The target is ribonuclease VapC from Actinomycetes.

Target sequence: MIYLDSSALVKLIHPELETRALRSWLAARPGLSVSSALGMLEVTRALRRSDPAALPRVPGVLARVTLVPIDEPVIAAAAALSDPLLRSLGALHLATALRLGAPSLVFVSYDKRLSVAAAQERLNVAVPV

Starting minibinder sequence: SLSPEELEAIDRRVEEEKERMKEEVRRNTGDPEGAERFARALIEAHRAARSGNREAFDRALKEVLYYVDAGDLDFDEVFDVVLLGNQ

This is the structural model for those sequences.
């Protein structure tokens, strides 16, 4: 199981320096790709601002990703995270990934603070480059 | 557990942020009635999260997220309010 935060999802849709490495890394690891329903909202807003021409690609990319809803249990788990440097969006992604409970889950993020927080929660973290 | 003084400080902070964000929604959408709906939904989502009311939270959050997008609000700032005092 692979969890992709919004920074990873954006790279799959809007080509950046890391996009080739990320796609190759994912292709080598067949399995369930997962994110938060928050990730769809974040990606859509980011692309409206930076690359509106990429918006038509969003449904195709997200169709291959299972989106976990934001609900009260996820909010409660995010609020319980103790890292004072972790922003609310990061806490929601991390809480969503932790609640999946998959022992072999790999957390993929290009956000340095979130990657550090995920490692502190003892998740396997990847930043394909 | 939070003291009565800490709870009052949280309620004041939530009210202050709600009013600021309501005005931002009003400016960015030109819809004062929509801004009022957002403000009520934000308070409802915050209260439902504090009380563990799953159904109320799910209903309120949908409306909050609509106006976060329509009103061009910062998701982190909005979720800071929803999460405030929820430990």
């Amino acid at each position: 199981m692979i969890y992709l935060d919004s920074s990873a999802l954006v790279k799959l849709i809007h080509p950046e320096l890391e996009t080739r490495a990320l796609r190759s890394w994912l292709a080598a690891r067949p399995g369930l790709s997962v994110s938060s329903a928050l990730g769809m909202l974040e990606v859509t807003r980011a692309l409206r601002r930076s690359d509106p021409a990429a918006l038509p690609r969003v449904p195709g990319v997200l169709a291959r990703v299972t989106l976990v809803p934001i609900d009260e249990p996820v909010i409660a788990a995010a609020a319980a995270l103790s890292d004072p440097l972790l922003r609310s969006l990061g806490a929601l992604h991390l809480a969503t990934a932790l609640r999946l409970g998959a022992p072999s889950l790999v957390f993929v993020s290009y956000d340095k603070r979130l990657s550090v927080a995920a490692a502190q929660e003892r998740l396997n973290v990847a930043v394909p480059v | 557990s939070l003291s009565p003084e800490e709870l009052e400080a949280i309620d004041r902070r939530v009210e202050e942020e709600k009013e600021r964000m309501k005005e931002e929604v009003r400016r960015n959408t030109g819809d004062p009635e929509g801004a009022e709906r957002f403000a009520r939904a934000l308070i409802e989502a915050h209260r439902a999260a504090r009380s563990g009311n799953r159904e109320a939270f799910d209903r309120a959050l949908k409306e909050v997220l609509y106006y976060v997008d329509a009103g061009d609000l910062d998701f982190d700032e909005v979720f800071d309010v929803v999460l405030l005092g929820n430990q």

All structures and binding outcomes described here were predicted by computation, and none was measured in an experiment.

## Design 1: positions 65, 69 and 87

Changing L to Y at position 65, D to A at position 69 and Q to E at position 87 ranked far lower than the starting binder, which was the first baseline. On binder helix 3, L65 had rested against target L41 and D69 had formed a salt bridge with target R48, while the terminal Q87 had touched target A79. The variant could not be placed reliably, and the loss could not be assigned to any one substitution.

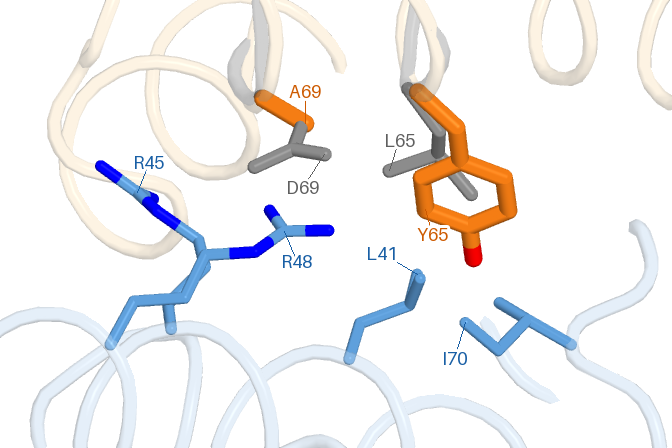
L to Y at position 65 and D to A at position 69 are overlaid on the baseline pose, with old side chains gray, new ones orange and target L41, R45, R48 and I70 blue. Each close-up shows one of several predicted models, with close polar atoms joined by dashes; a bond that most other predictions lack is treated as absent in the text.

## Design 2: position 83

With L to E at position 83, the binder was predicted to bind much more weakly. L83, on binder helix 4, had packed against target I75 and S88. No dependable pose emerged, but burying a carboxylate beside an isoleucine would probably cost hydration with little in return.

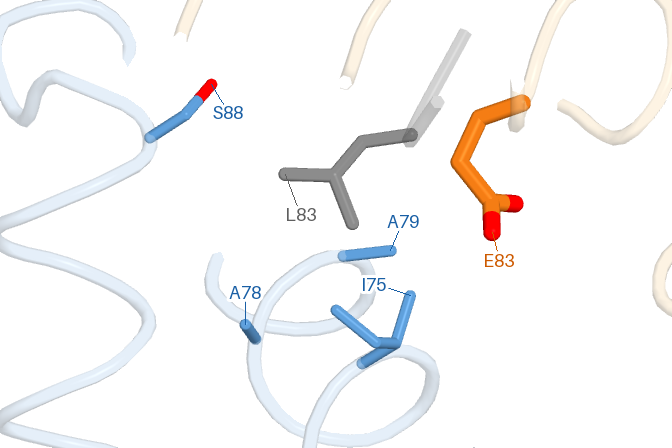
L to E at position 83 is shown with target I75, A78, A79 and S88.

## Design 3: positions 54, 72 and 80

Together, R to D at position 54, D to E at position 72 and D to N at position 80 were computed to be strongly unfavorable. Binder R54 had paired with target E72, binder D72 had paired with target R45, and binder D80 had hydrogen-bonded to target S88. An aspartate facing target E72 might have been repelled, though the pose was uncertain and that substitution was not tested alone.

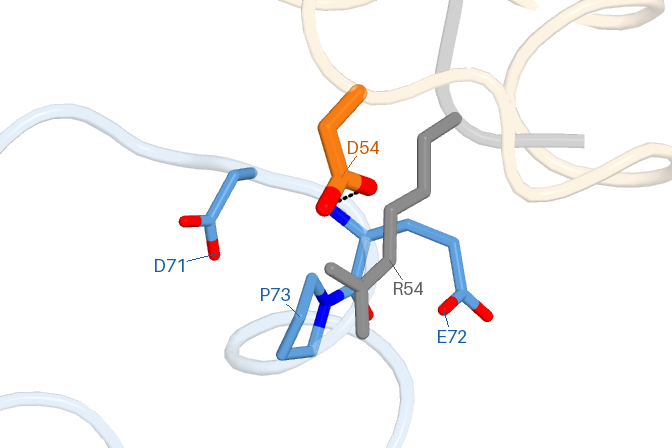
R to D at position 54 appears beside target D71, E72 and P73.

## Design 4: position 54

R to I at position 54 came out behind in the prediction. The arginine, on binder helix 3, had lain against target E72 and P73. Isoleucine lacks both its reach and its charge, which may have suited this acidic patch, although the new contacts could not be established.

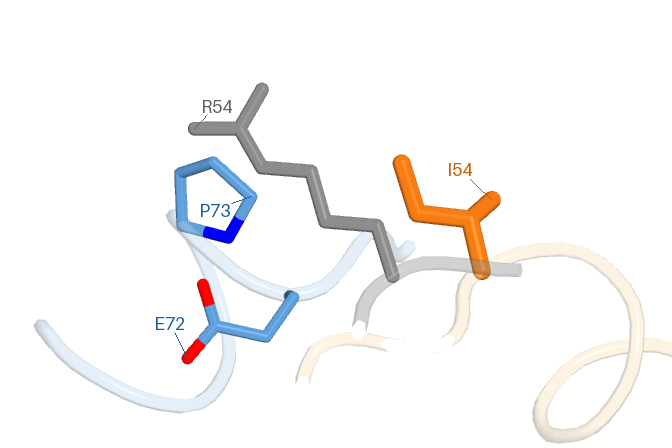
R to I at position 54 is drawn with target E72 and P73.

## Design 5: position 61

The substitution of L to V at position 61 ranked far lower. L61 had reached from binder helix 3 to target I70. Valine is shorter and less suited to helices, so lost packing or a less stable helix could have been responsible. No trustworthy pose was available to distinguish them.

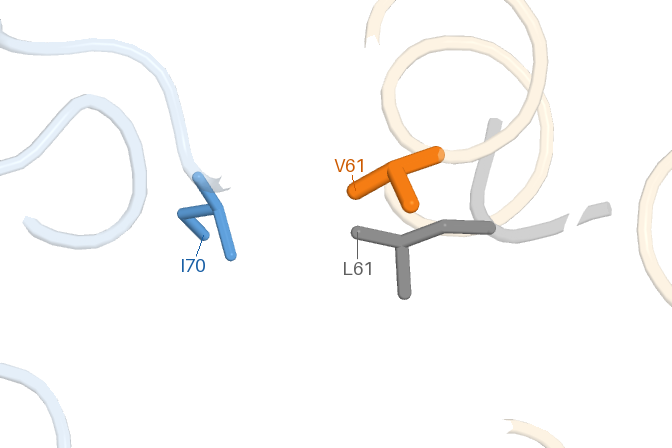
L to V at position 61 is shown near target I70.

## Design 6: positions 54, 69 and 79

Much weaker binding was predicted for R to L at position 54, D to L at position 69 and F to Y at position 79. The leucines removed the charges that had paired with target E72 and R48. The tyrosine added a hydroxyl to a ring that had sat among target L38, I75, L89 and L92. Any of these could have hurt, and the complex was too uncertain to say more.

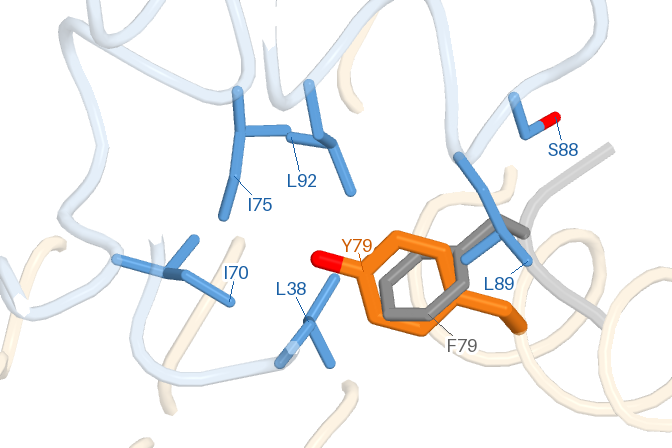
F to Y at position 79 appears among target L38, I70, I75, S88, L89 and L92.

## Design 7: position 57

F to A at position 57 ranked about level with the baseline and was not kept. The ring on binder helix 3 had touched target D71, E72 and I75, whereas alanine reached only E72. Nearby, binder D58 gained a hydrogen bond to the backbone of target E72, and binder L61 shifted from target I70 to D71. Either these adjustments compensated or the ring had contributed little.

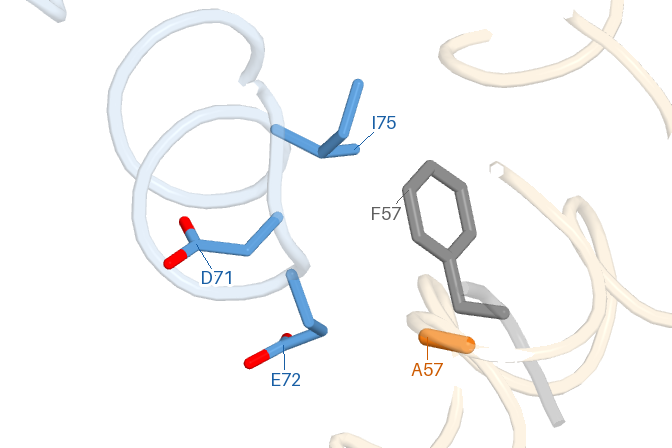
F to A at position 57 is drawn with target D71, E72 and I75.

## Design 8: positions 58, 65 and 69

Combining D to P at position 58, L to F at position 65 and D to V at position 69 put the design far behind in the prediction. Binder D58 had only grazed the target, but proline tends to disrupt helices. The other substitutions enlarged the side chain facing target L41 and removed the partner of target R48. Without a reliable pose, each remained a possible cause.

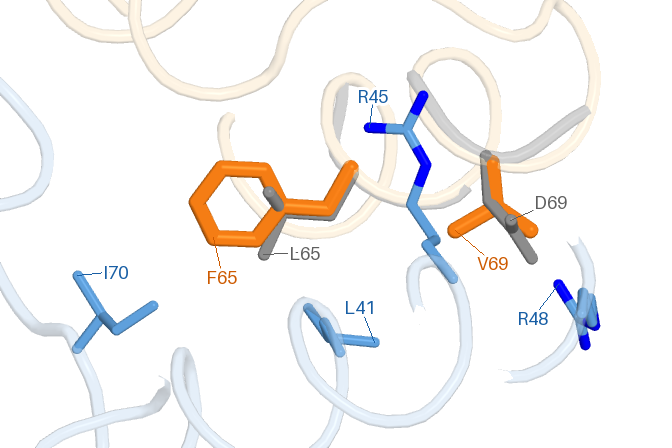
L to F at position 65 and D to V at position 69 are overlaid on the baseline pose near target L41, R45, R48 and I70.

## Design 9: positions 65, 79 and 83

L to K at position 65, F to M at position 79 and L to Q at position 83 were jointly computed to be highly unfavorable. The original residues had covered nonpolar target side chains, including L41, L38 and I75. The variant had no clear placement, but adding polar groups and removing a rigid ring plausibly spoiled that hydrophobic fit.

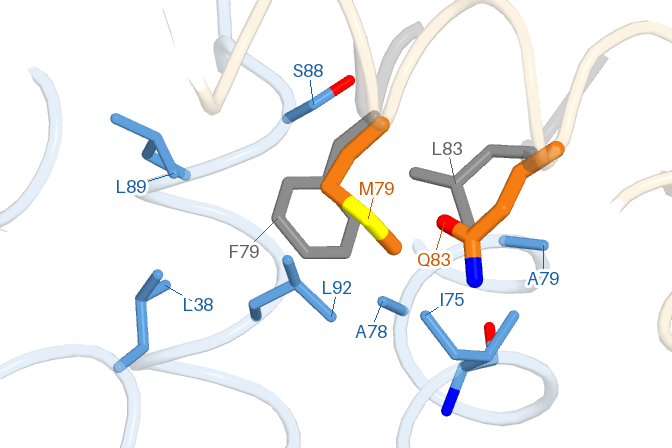
L to Q at position 83 and F to M at position 79 are overlaid on the baseline pose near target L38, I75, S88, L89 and L92.

## Design 10: position 87

After Q to I at position 87, the design was predicted to bind far more weakly. The glutamine at the binder's tail had leaned on target A79. That modest contact did not explain so large a drop, and the isoleucine's placement was unresolved.

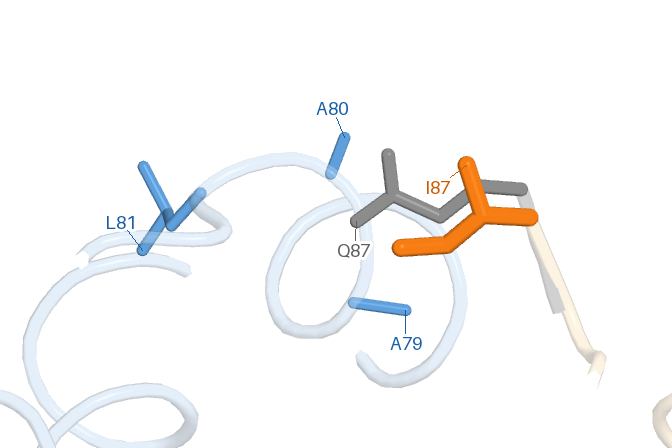
Q to I at position 87 is shown with target A79, A80 and L81.

## Design 11: position 75

F to L at position 75 was predicted to make the design bind much more tightly, and it became the baseline. On binder helix 4, phenylalanine had contacted target L38, L41, E42, R45 and L89, of which leucine retained E42, R45 and L89. Binder L83 gained contact with target A78, while the salt bridges from binder R54 and D72 disappeared. The contacts alone did not explain the gain; perhaps a smaller hydrophobic side chain let the helix settle more comfortably.

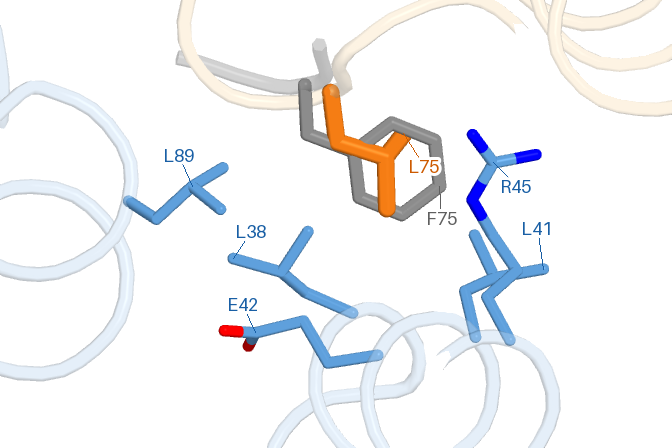
F to L at position 75 appears among target L38, L41, E42, R45 and L89.

## Design 12: position 86

Adding N to Y at position 86 ranked higher, and the substitution was carried forward with L75. Asparagine, at the end of binder helix 4, had scarcely reached target A79. Tyrosine lay across target E72, I75 and A76 and hydrogen-bonded to E72, so the benefit probably came from covering more surface. Binder R54 also regained its salt bridge with target E72, although binder L65 left target L41.

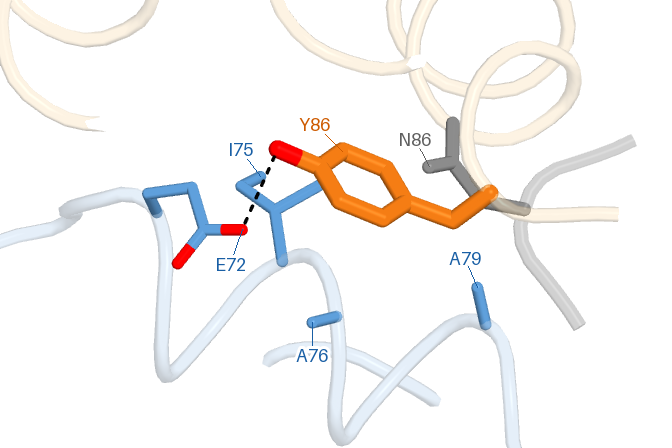
N to Y at position 86 is drawn with target E72, I75, A76 and A79.

## Design 13: positions 57, 76 and 86

F to H at position 57, D to E at position 76 and Y to F at position 86 came out ahead in the prediction, and all entered the baseline. Binder E76 preserved the aspartate's salt bridge with target R87 and its hydrogen bonds to the backbone of target S88 and L89, adding packing against S88. Binder F86 gave up the hydrogen bond to target E72 but reached target A79, suggesting that the hydroxyl was dispensable. Binder H57 kept target E72 and lost I75. No substitution could be credited individually.

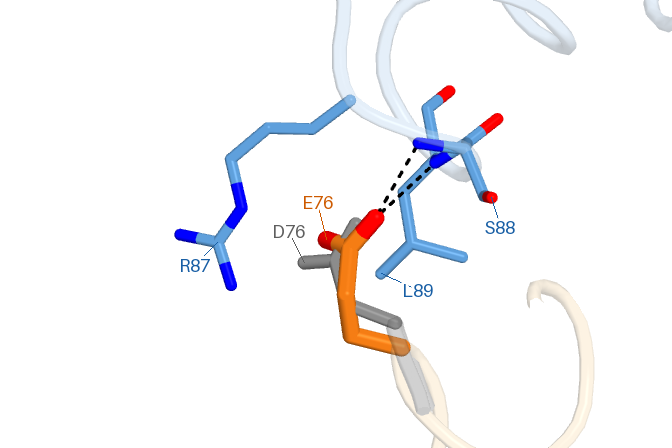
D to E at position 76 is shown with target R87, S88 and L89.

## Design 14: position 75

L to N at position 75 was computed to be unfavorable. In the current baseline, the leucine touched target L38 and L89, while asparagine kept only L89. Binder V68 and D69 lost their interactions with target R45, although binder R54 and D72 gained salt bridges. A polar amide was probably a poor match for the target's leucines.

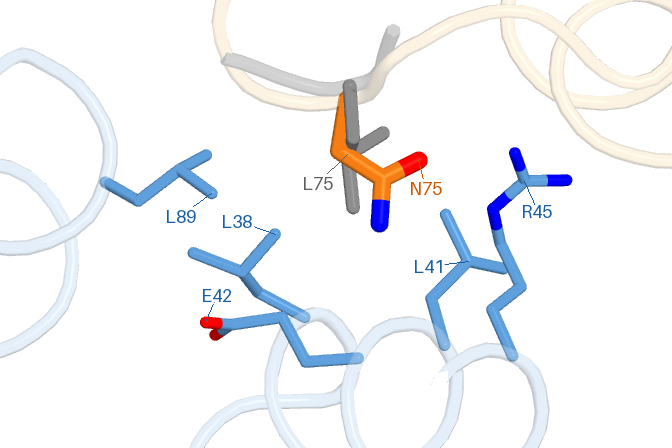
L to N at position 75 appears with target L38, L41, E42, R45 and L89.

## Design 15: position 83

L to M at position 83 left the prediction essentially unchanged, so leucine stayed. Methionine kept target A79 and S88 and exchanged I75 for A78 and L92, while binder F79 picked up target I75. Set beside the earlier glutamate result, this suggested that nonpolar character mattered more here than exact shape.

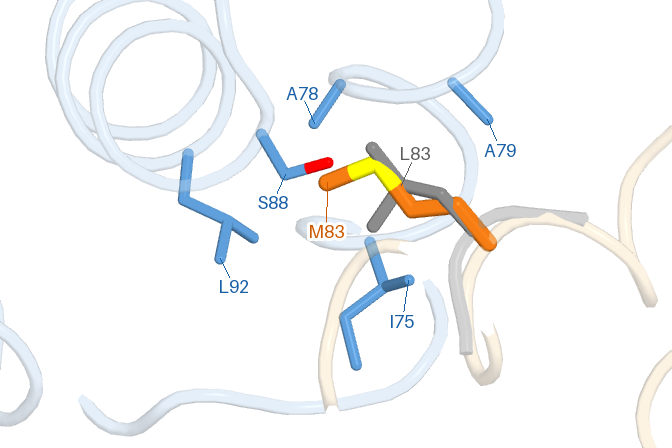
L to M at position 83 is drawn with target I75, A78, A79, S88 and L92.

## Design 16: position 80

The design with D to L at position 80 ranked lower. Aspartate on binder helix 4 had hydrogen-bonded to target S88, which leucine hardly touched. Binder E76 gained hydrogen bonding to that serine, apparently without making up the difference. This site seemed to favor a polar partner.

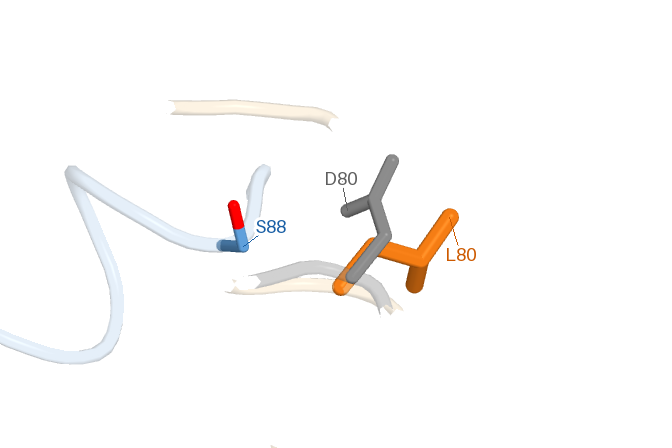
D to L at position 80 is shown beside target S88.

## Design 17: position 75

L to K at position 75 fell far behind the baseline in the prediction. Lysine lost target L38, lay against target L41, E42 and L89, and brought its positive charge close to target R45. That arginine switched its salt bridge from binder D69 to binder D72. Repulsion on top of poorer hydrophobic packing could explain why lysine fared worse than asparagine.

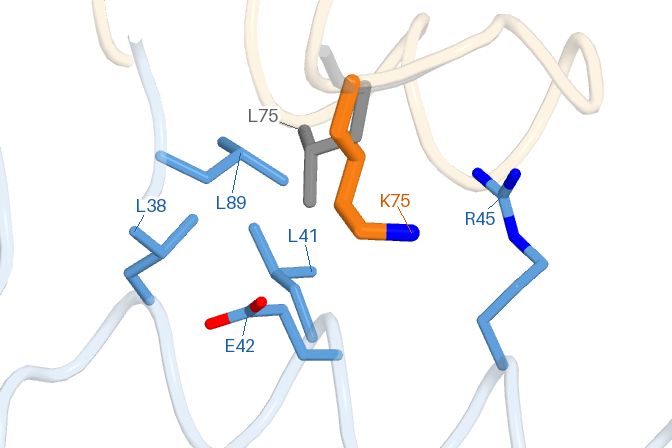
L to K at position 75 appears among target L38, L41, E42, R45 and L89.

## Design 18: positions 79, 80 and 83

With F to L at position 79, D to Q at position 80 and L to Y at position 83, the design was predicted to bind much more weakly. Binder F79 had nestled among target L38, I70, L89 and L92, binder D80 had bonded to target S88, and binder L83 had met target I75, A79 and S88. Shrinking one hydrophobic side chain while enlarging another may have upset the fit, but no credible pose confirmed this.

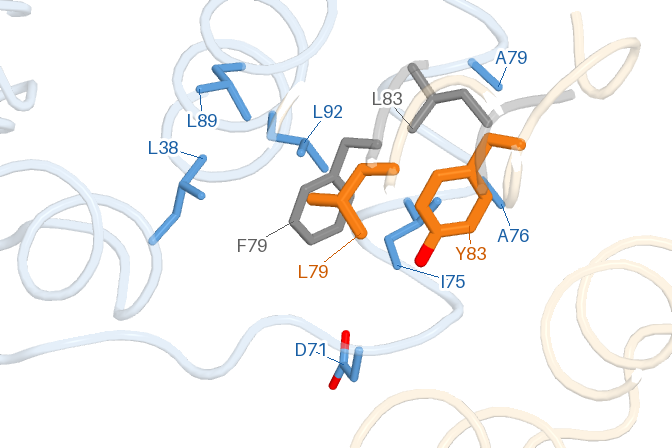
F to L at position 79 and L to Y at position 83 are overlaid on the baseline pose near target L38, I75, A79, L89 and L92.

## What the predictions favored

Design 13 was the best overall and ranked far higher than the start, carrying H57, L75, E76 and F86.

Final sequence: SLSPEELEAIDRRVEEEKERMKEEVRRNTGDPEGAERFARALIEAHRAARSGNREAHDRALKEVLYYVDAGDLDLEEVFDVVLLGFQ

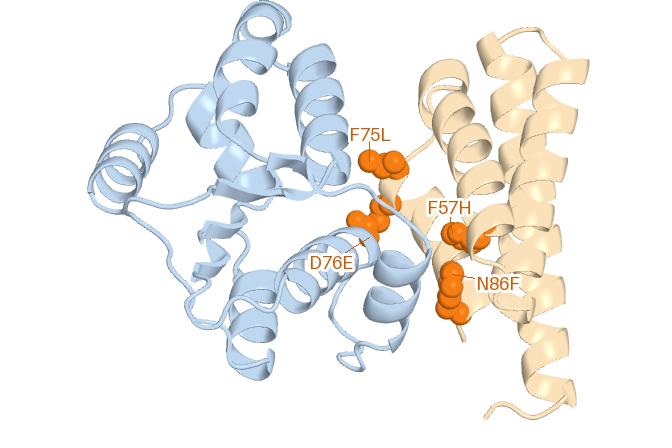
The final complex is shown with the target pale blue, the binder pale orange and the side chains that differ from the start as orange spheres.

The predictions favored a hydrophobic face on binder helix 4, where L75, F79, V82, L83 and F86 covered the target surface around L38, I75, A79, L89 and L92, supported by binder L61 against target I70. Leucine was the best residue tried at position 75, leucine or methionine suited position 83, and an aromatic ring suited position 86. Position 57 did not need a large side chain.

Around that face, the preferred design placed acidic residues at position 76 for target R87 and the adjoining backbone, at position 80 for target S88, and at position 69 for target R45 and R48. Binder R54 faced target D71 and E72.

The predictions argued against phenylalanine, asparagine or lysine at position 75, glutamate at 83, valine at 61, leucine at 80 and isoleucine at 54 or 87. Substitutions at positions 58, 65, 69, 72 and 79 ranked lower but were tested only in combinations, so their individual requirements remained less certain.